Engineer: The only histidine in this site sits on a strand, amid a surface otherwise built largely from helices and loops. It belongs to our target, the putative Na(+)/H(+) antiporter subunit E (MrpE) from Actinomycetes.

The target sequence is: MRRLRQLWYAVIYLVWLAWQVPVQSMKLARDVLTPGLEVAPSIIEFPLRARSTFETAAIESSITITPGTLTLGIAEATPDHPRSLFVHFLYAHTHEGAIAELEAMETRLLRATRGCSEEGIEES

The starting minibinder is: QHEIIFVTIIQPFLSFIEIIAMFKLFVKEIEAEEEDEEEEEEIEKLLKYLKSLNSINKFVQFIQIILVYDYKYNQ

The predicted pose of the binder on its target:
Amino acid sequence: MRRLRQLWYAVIYLVWLAWQVPVQSMKLARDVLTPGLEVAPSIIEFPLRARSTFETAAIESSITITPGTLTLGIAEATPDHPRSLFVHFLYAHTHEGAIAELEAMETRLLRATRGCSEEGIEES
Amino acid sequence: QHEIIFVTIIQPFLSFIEIIAMFKLFVKEIEAEEEDEEEEEEIEKLLKYLKSLNSINKFVQFIQIILVYDYKYNQ
Repeated sequence: MRRLRQLWYAVIYLVWLAWQVPVQSMKLARDVLTPGLEVAPSIIEFPLRARSTFETAAIESSITITPGTLTLGIAEATPDHPRSLFVHFLYAHTHEGAIAELEAMETRLLRATRGCSEEGIEES
Repeated sequence: QHEIIFVTIIQPFLSFIEIIAMFKLFVKEIEAEEEDEEEEEEIEKLLKYLKSLNSINKFVQFIQIILVYDYKYNQ
């Protein structure tokens, strides 16, 4: 049943998200204790695949839940541009890496909300 | 002096509370396709609650970011 699959993916997503919290918190704490230049702040515009109010709220919350990332705002869709989030990264060493991190999170979320197997097929 | 460490420890607790709220919302969203208007109202309330928690967590993270920038400048 699709609903059982959605629930399963939702549990997996939230467990994964709950794990990311201490992982990223320790990364932040370690950086604070290291006087080096690990901080690489950047503001990233992330185009959303999320469409419903629930999906958008969930991804926005998930980004804020994760230490080191903060949702700054939403740019509504235009004819030339999908709806996007502006996300502040404390540790965005590369733009591509930051985008990939957000895409992975969104993919995990959308598997839960839509009951689809991983779009790992995206590389197919 | 070490306000940044204090906030860094506190912020995860807010995140876990927000995760719990999101779990409750997920469950209601998945099961609410049965066209129960009472469940639709509950979903709306949970969404509003999640957004409230997110706003608080966002504020705490904003403070954390300011403290990190200030700390980095002093290094």

How does the binder sit?

Analyst: Its first helix lies along mostly hydrophobic target helices, while its second reaches the loops and strands. Every structure here, and every gain, loss or tie, is a computed estimate rather than a measurement.

Engineer: Swaps always refer to the binder. What does p.Phe16His + p.Met22Leu do?

Analyst: It is predicted to be neutral, so the starting design remains the incumbent. In the first helix, His16 keeps phenylalanine's contacts with target Ala18 and Val21 and adds a hydrogen bond to the Ala18 backbone. Leu22 still meets target Leu14 and Ala58 but leaves Ser61. The hydrophobic contacts largely survive, which may explain the tie.

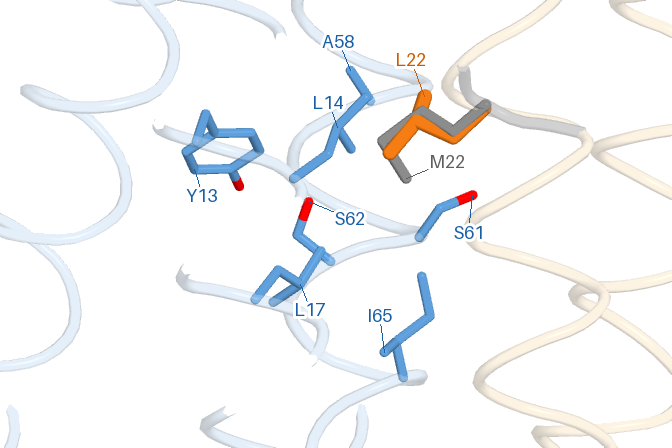
The p.Met22Leu swap near target Leu14, Ala58 and Ser61, with the old side chain gray, the new one orange and target residues blue. These views use one predicted model apiece and draw its polar contacts as dashes; only those that persist from model to model count as bonds in the text.

Engineer: And p.Gln11His + p.Met22Leu + p.Glu33Asp?

Analyst: This mutant scores level with the incumbent. His11, also in the first helix, turns a glancing contact into a hydrogen bond to the target's Thr64 backbone and rests against Pro67. Leu22 behaves as before, and the shorter Asp33, in the binder's loop, preserves the salt bridge to target Arg3.

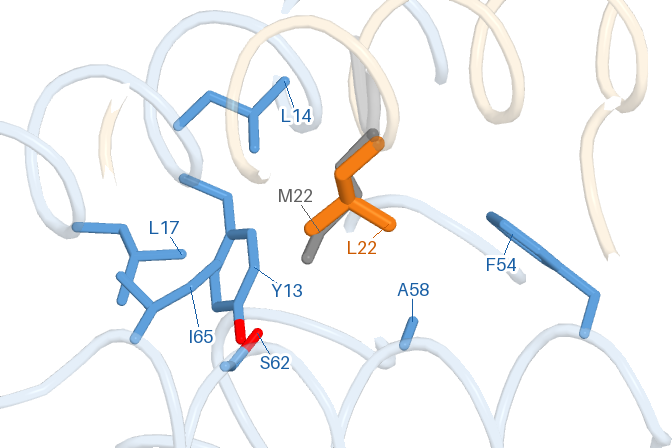
The p.Met22Leu swap with target Leu14, Phe54, Ala58 and Ile65.

Engineer: What about p.Glu18Gln + p.Phe59Lys + p.Tyr69Glu?

Analyst: The combination is predicted to improve binding and becomes the incumbent. Gln18 retains the hydrogen bond to target Ser61. In the second helix, Glu69 meets target Pro41, Leu90 and His88 as tyrosine did, while position 59 has no stable contact either way. Binder Phe62 and Lys72 pick up target Leu70 and Leu37, respectively. The swapped residues' own contacts don't explain the gain.

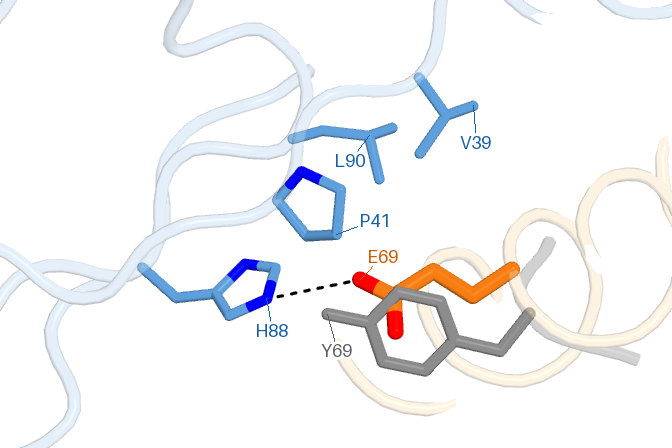
The p.Tyr69Glu swap beside target Val39, Pro41, His88 and Leu90.

Engineer: How does p.Phe23Trp + p.Lys58Gln + p.Ile65Lys fare?

Analyst: It scores below the incumbent. The larger Trp23 reaches target Val11 as well as Leu14. Gln58 bonds to the target's Thr71 backbone but gives up the salt bridge with Glu60. Lys65 hydrogen-bonds to target His88, while binder Glu69 stops doing so. Losing a charge pair or placing lysine against target Leu70 could each be costly.

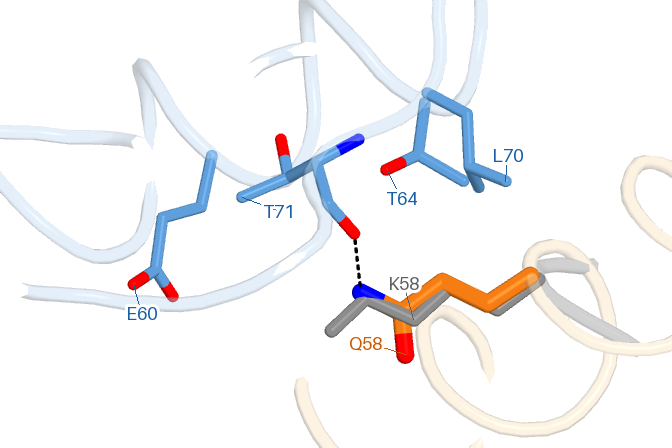
The p.Lys58Gln swap with target Glu60, Thr64, Leu70 and Thr71.

Engineer: What happens with p.Gln18Met + p.Gln61His?

Analyst: The pair is predicted to impair binding severely. Met18 stays against target Ser61 but cannot keep glutamine's hydrogen bond. Binder Gln61, in the second helix, bonds to the backbone of target Thr64, Thr66 and Thr69, and histidine misses Thr66. A rigid ring may fit that loop less well than a flexible amide.

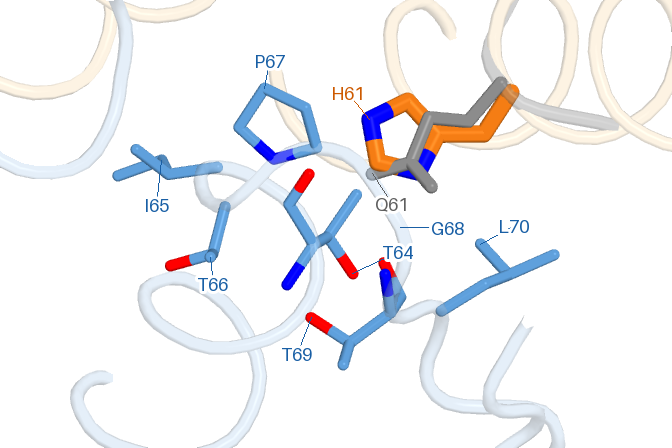
The p.Gln61His swap at the target segment from Thr64 to Leu70.

Engineer: And p.Ser15Gln + p.Gln61Leu?

Analyst: That mutant falls far below the incumbent. In the first helix, Ser15 bonds to the target's Ile65 backbone, whereas the longer Gln15 only leans on Ile65 and Val21. Leu61 touches target Thr64 and Leu70 but has no polar group for the backbone. Both swaps remove hydrogen bonds, plausibly leaving covered backbone groups without partners.

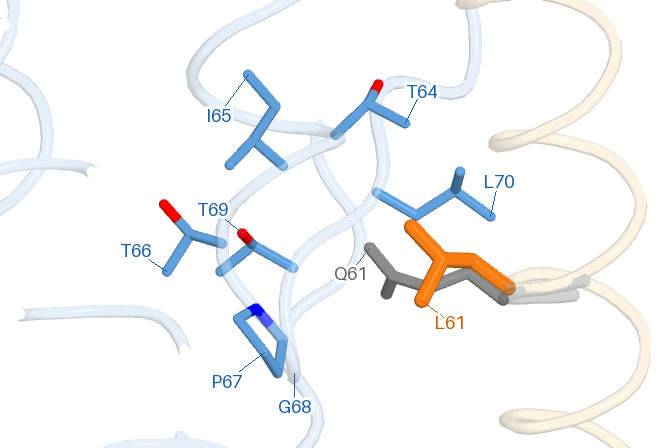
The p.Gln61Leu swap beside target Thr64, Thr66, Thr69 and Leu70.

Engineer: Where does p.Glu29Val + p.Asn54His + p.Gln64Leu land?

Analyst: It is predicted to leave binding about the same. Val29 and Leu64 keep their predecessors' contacts with target Phe54 and Leu28, respectively, both suitable partners for a greasy side chain. His54 spreads onto target Glu60 but drops the hydrogen bond to Thr64. Binder Lys58 loses its salt bridge too, so that charge pair seems dispensable here.

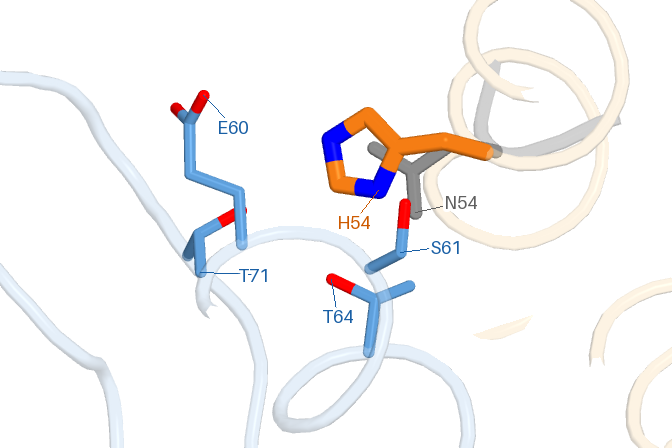
The p.Asn54His swap with target Glu60, Ser61, Thr64 and Thr71.

Engineer: What about p.Glu69Asn + p.Tyr71Phe + p.Lys72Pro?

Analyst: These are predicted to be strongly deleterious. In the incumbent, Lys72, near the end of the second helix, forms a salt bridge with target Asp31 and bonds to the backbone of Asp31, Thr34 and Gly36. Proline loses all of that and may distort the helix. Asn69 lets go of target His88 and Leu90, and Phe71 loses a faint contact with Val32.

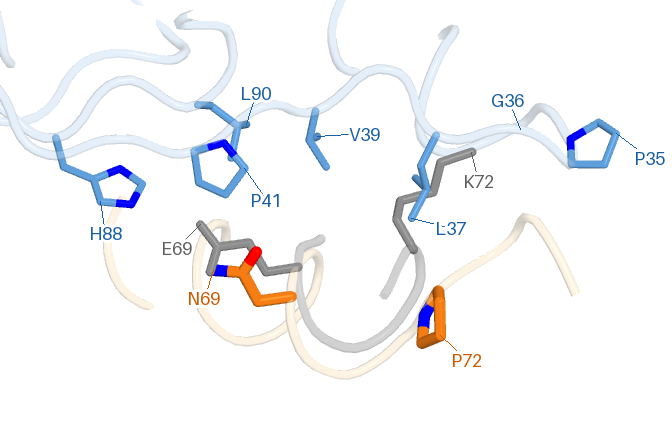
The p.Lys72Pro and p.Glu69Asn swaps near target Gly36, Leu37, Pro41 and His88.

Engineer: How about p.Val27Thr + p.Ile30Val + p.Gln61Ala?

Analyst: The mutant scores below the incumbent. Position 27 only grazes target Leu7 either way, and the shorter Val30, at the end of the first helix, loses Leu7 while keeping Arg3 and Gln6. Ala61 forfeits glutamine's backbone hydrogen bonds, the likeliest cause, though it isn't tested alone.

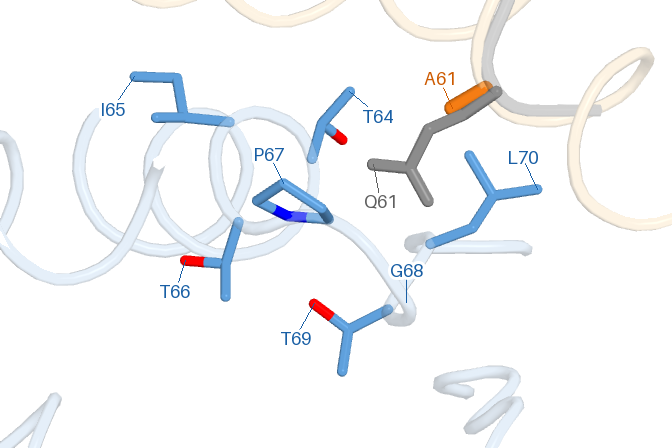
The p.Gln61Ala swap facing target Thr64, Thr66, Thr69 and Leu70.

Engineer: What does p.Gln18Trp + p.Lys72Tyr give?

Analyst: It is predicted to impair binding substantially. Trp18 covers target Ser61, Ser62 and Ile65 without the hydrogen bond to Ser61. Tyr72 keeps target Leu37 and Val39 but loses the salt bridge and backbone bonds. Aromatic bulk appears to be a poor substitute for these polar contacts.

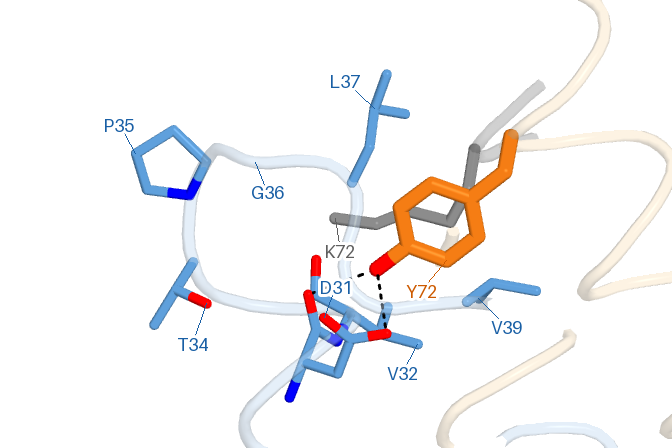
The p.Lys72Tyr swap with target Asp31, Thr34, Gly36, Leu37 and Val39.

Engineer: And p.Thr8Ile + p.Ile65Met?

Analyst: This one scores above the incumbent and replaces it. Early in the first helix, Thr8 only skims the target, whereas Ile8 settles against Leu28 and Ala29. Met65 keeps target Leu70 and His88 and extends to Gly68 and Thr69, while binder Gln61 gains a bond to the Gly68 backbone. Fuller hydrophobic packing is a reasonable explanation, though neither swap is isolated.

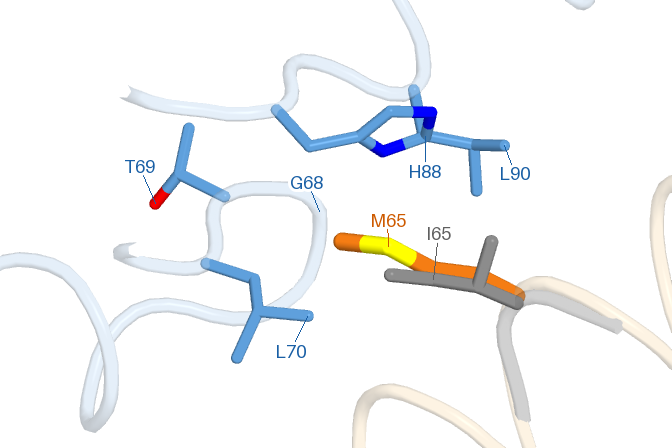
The p.Ile65Met swap among target Gly68, Thr69, Leu70 and His88.

Engineer: How does p.Pro12Ala + p.Phe26Met compare?

Analyst: The predicted effect is neutral. Ala12 holds target Val21 more loosely than proline does. Met26 keeps target Ala10, Leu14 and Phe54 but loses the ring's reach to Leu109, Ala112 and Thr113. New contacts from binder Gln1 and Ile5 may compensate, or a flexible hydrophobic side chain may simply suffice here.

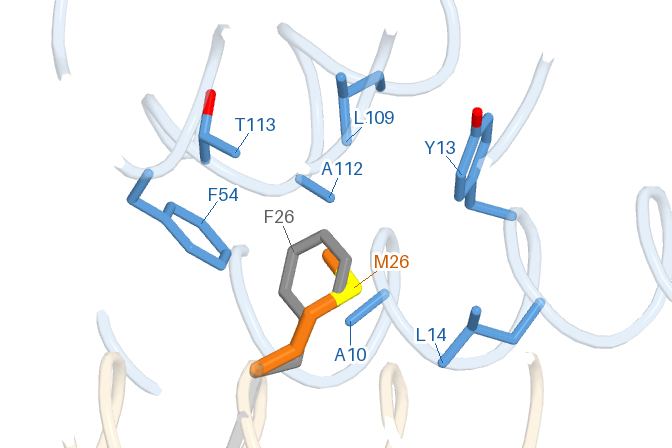
The p.Phe26Met swap with target Ala10, Leu14, Phe54, Leu109, Ala112 and Thr113.

Engineer: What about p.Leu50Met + p.Phe62Val?

Analyst: Together they are predicted to be deleterious. Both lie in the second helix. Position 50 shifts from target Ser61 to Ala57, and the small Val62 hardly reaches target Leu70, which phenylalanine covers. Binder Asn54 and Gln61 lose their bonds to target Thr64 and Gly68, respectively, suggesting a less well seated helix.

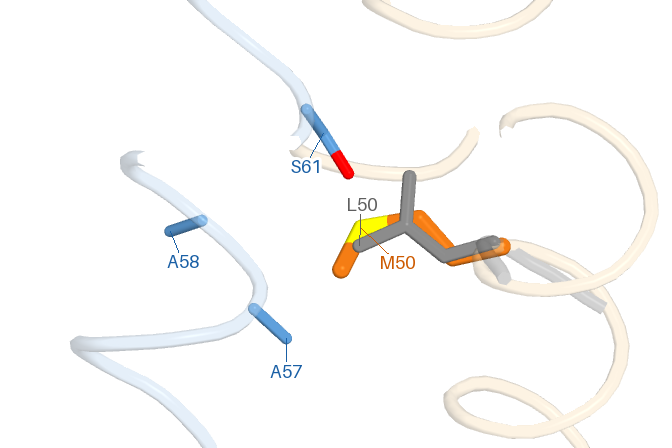
The p.Leu50Met swap near target Ala57, Ala58 and Ser61.

Engineer: And p.Leu25Tyr + p.Met65Gln?

Analyst: The mutant ties with the incumbent. Tyr25 rests against target Phe54, as leucine does. Gln65 trades methionine's packing along target Gly68 to Leu70 for a hydrogen bond to His88 and contact with Leu90. This partly polar spot seems to accept either arrangement.

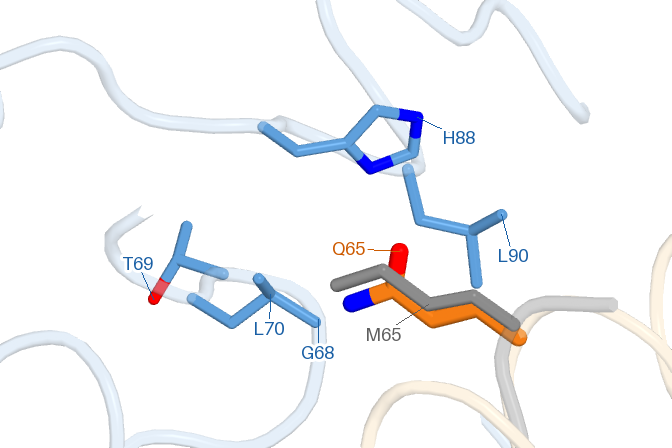
The p.Met65Gln swap beside target Leu70, His88 and Leu90.

Engineer: What comes of p.Gln18Glu + p.Met65Ile?

Analyst: Restoring these starting residues is predicted to make no clear difference. Glu18 bonds to target Ser61 just as glutamine does, and Ile65 retains target Leu70 and His88 while releasing Gly68 and Thr69. That hints that the earlier gains owe more to the accompanying swaps, although opposing effects could cancel here.

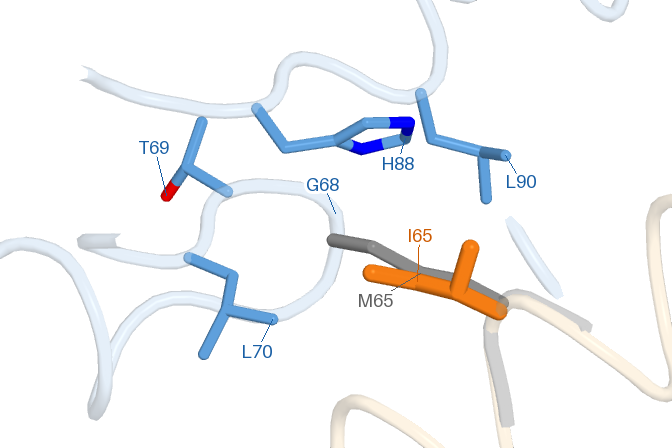
The p.Met65Ile swap with target Gly68, Thr69, Leu70 and His88.

Engineer: How does p.Ile19Ala + p.Met65Leu do?

Analyst: It scores far below the incumbent. Binder Ile19, midway along the first helix, nestles among target Leu14, Leu17, Ala18 and Ile65, and alanine probably leaves a cavity there. Leu65 keeps only target His88. Since position 65 tolerates other swaps, I suspect Ala19 more, but leucine could contribute.

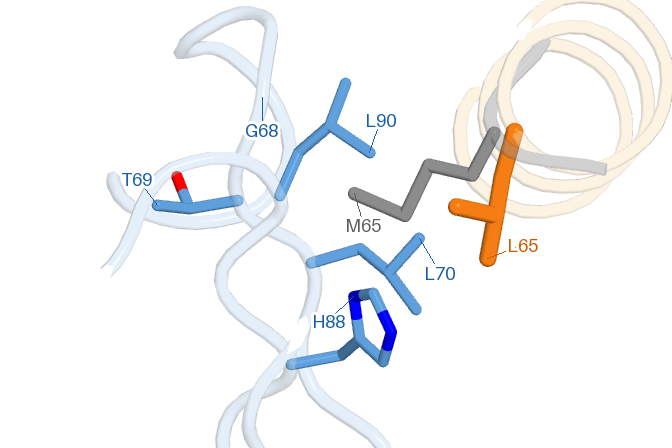
The p.Met65Leu swap near target Gly68, Leu70, His88 and Leu90.

Engineer: And p.Gln18Asn + p.Ile30Ala + p.Gln75Asn?

Analyst: Binding is predicted to be heavily impaired. Asn18 still bonds to target Ser61, so that bond alone is no guarantee. Ala30 keeps target Leu7 but loses Arg3 and Gln6, and the terminal Asn75 gives up only fleeting loop contacts. Binder Asn54 also switches from target Thr64 to Ser61. Shorter side chains may loosen the fit, but the contacts don't fully account for so large a drop.

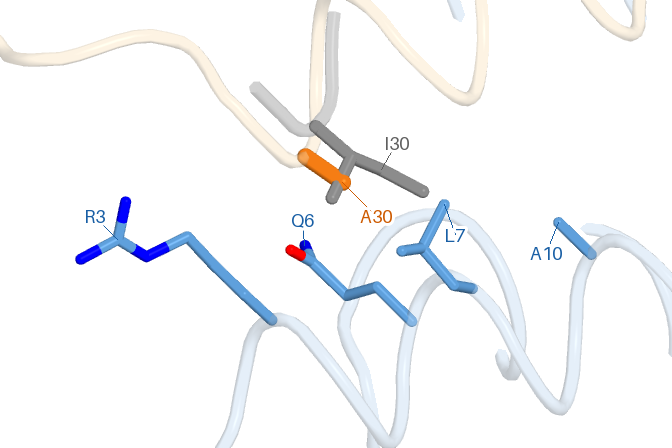
The p.Ile30Ala swap with target Arg3, Gln6, Leu7 and Ala10.

Engineer: What about p.Phe26His + p.Gln61Arg + p.Lys72Arg?

Analyst: This mutant is predicted to be markedly deleterious. The more polar His26 loses target Leu14 and Leu109. Arg61 still bonds extensively to the target backbone, trading Gly68 for Ile65. Arg72 keeps the Gly36 bond but loses Asp31, Thr34 and Leu37. Shape seems to matter beyond charge or hydrogen-bonding capacity, though the effects can't be separated.

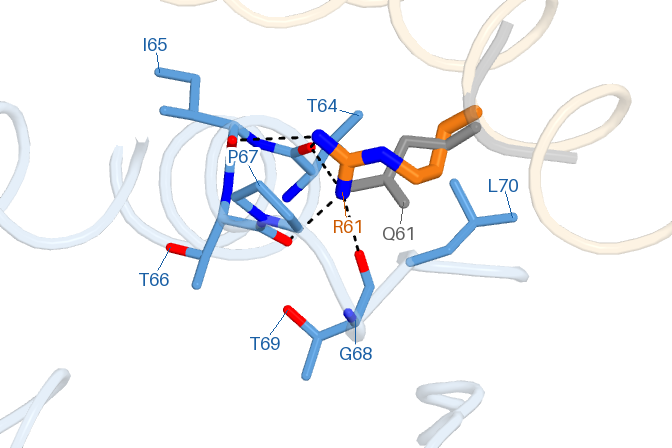
The p.Gln61Arg swap along the target segment from Thr64 to Leu70.

Engineer: Which design comes out best overall?

Analyst: The one carrying p.Thr8Ile + p.Glu18Gln + p.Phe59Lys + p.Ile65Met + p.Tyr69Glu. It scores far above the start, with a confidently predicted interface.

Its sequence is: QHEIIFVIIIQPFLSFIQIIAMFKLFVKEIEAEEEDEEEEEEIEKLLKYLKSLNSINKKVQFIQMILVEDYKYNQ

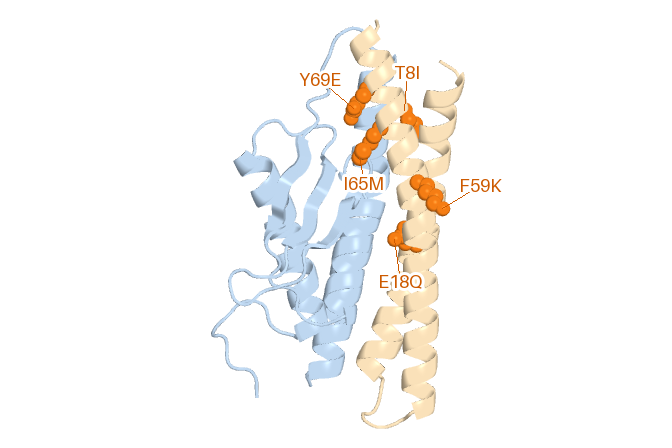
The whole final complex, with the target pale blue, the binder pale orange and side chains that differ from the start as orange spheres.

Engineer: So what does this target want from a binder?

Analyst: The predictions favor a hydrophobic first helix combined with well-placed polar side chains, though every inference rests on grouped swaps. On the binder, that means Ile8 against target Leu28 and Ala29, Ile19 in the patch around Leu14, Phe or Met at 26, Ile30 beside Arg3 and Leu7, and Phe62 over Leu70.

The polar anchors appear to be binder Gln61, bonding to the target backbone between Thr64 and Thr69, and binder Lys72, pairing with target Asp31 and the neighboring loop. Every mutant replacing either scores lower. The models also favor a small hydrogen-bonding Ser15 at the target's Ile65 backbone, and Gln or Glu at binder position 18 facing target Ser61. Near target His88, they accept Met, Ile or Gln at binder position 65, with Glu at 69.

They argue against shrinking the hydrophobic side chains at 19, 30 and 62, trading the polar anchors for greasy or aromatic residues, or assuming that arginine can stand in for Lys72.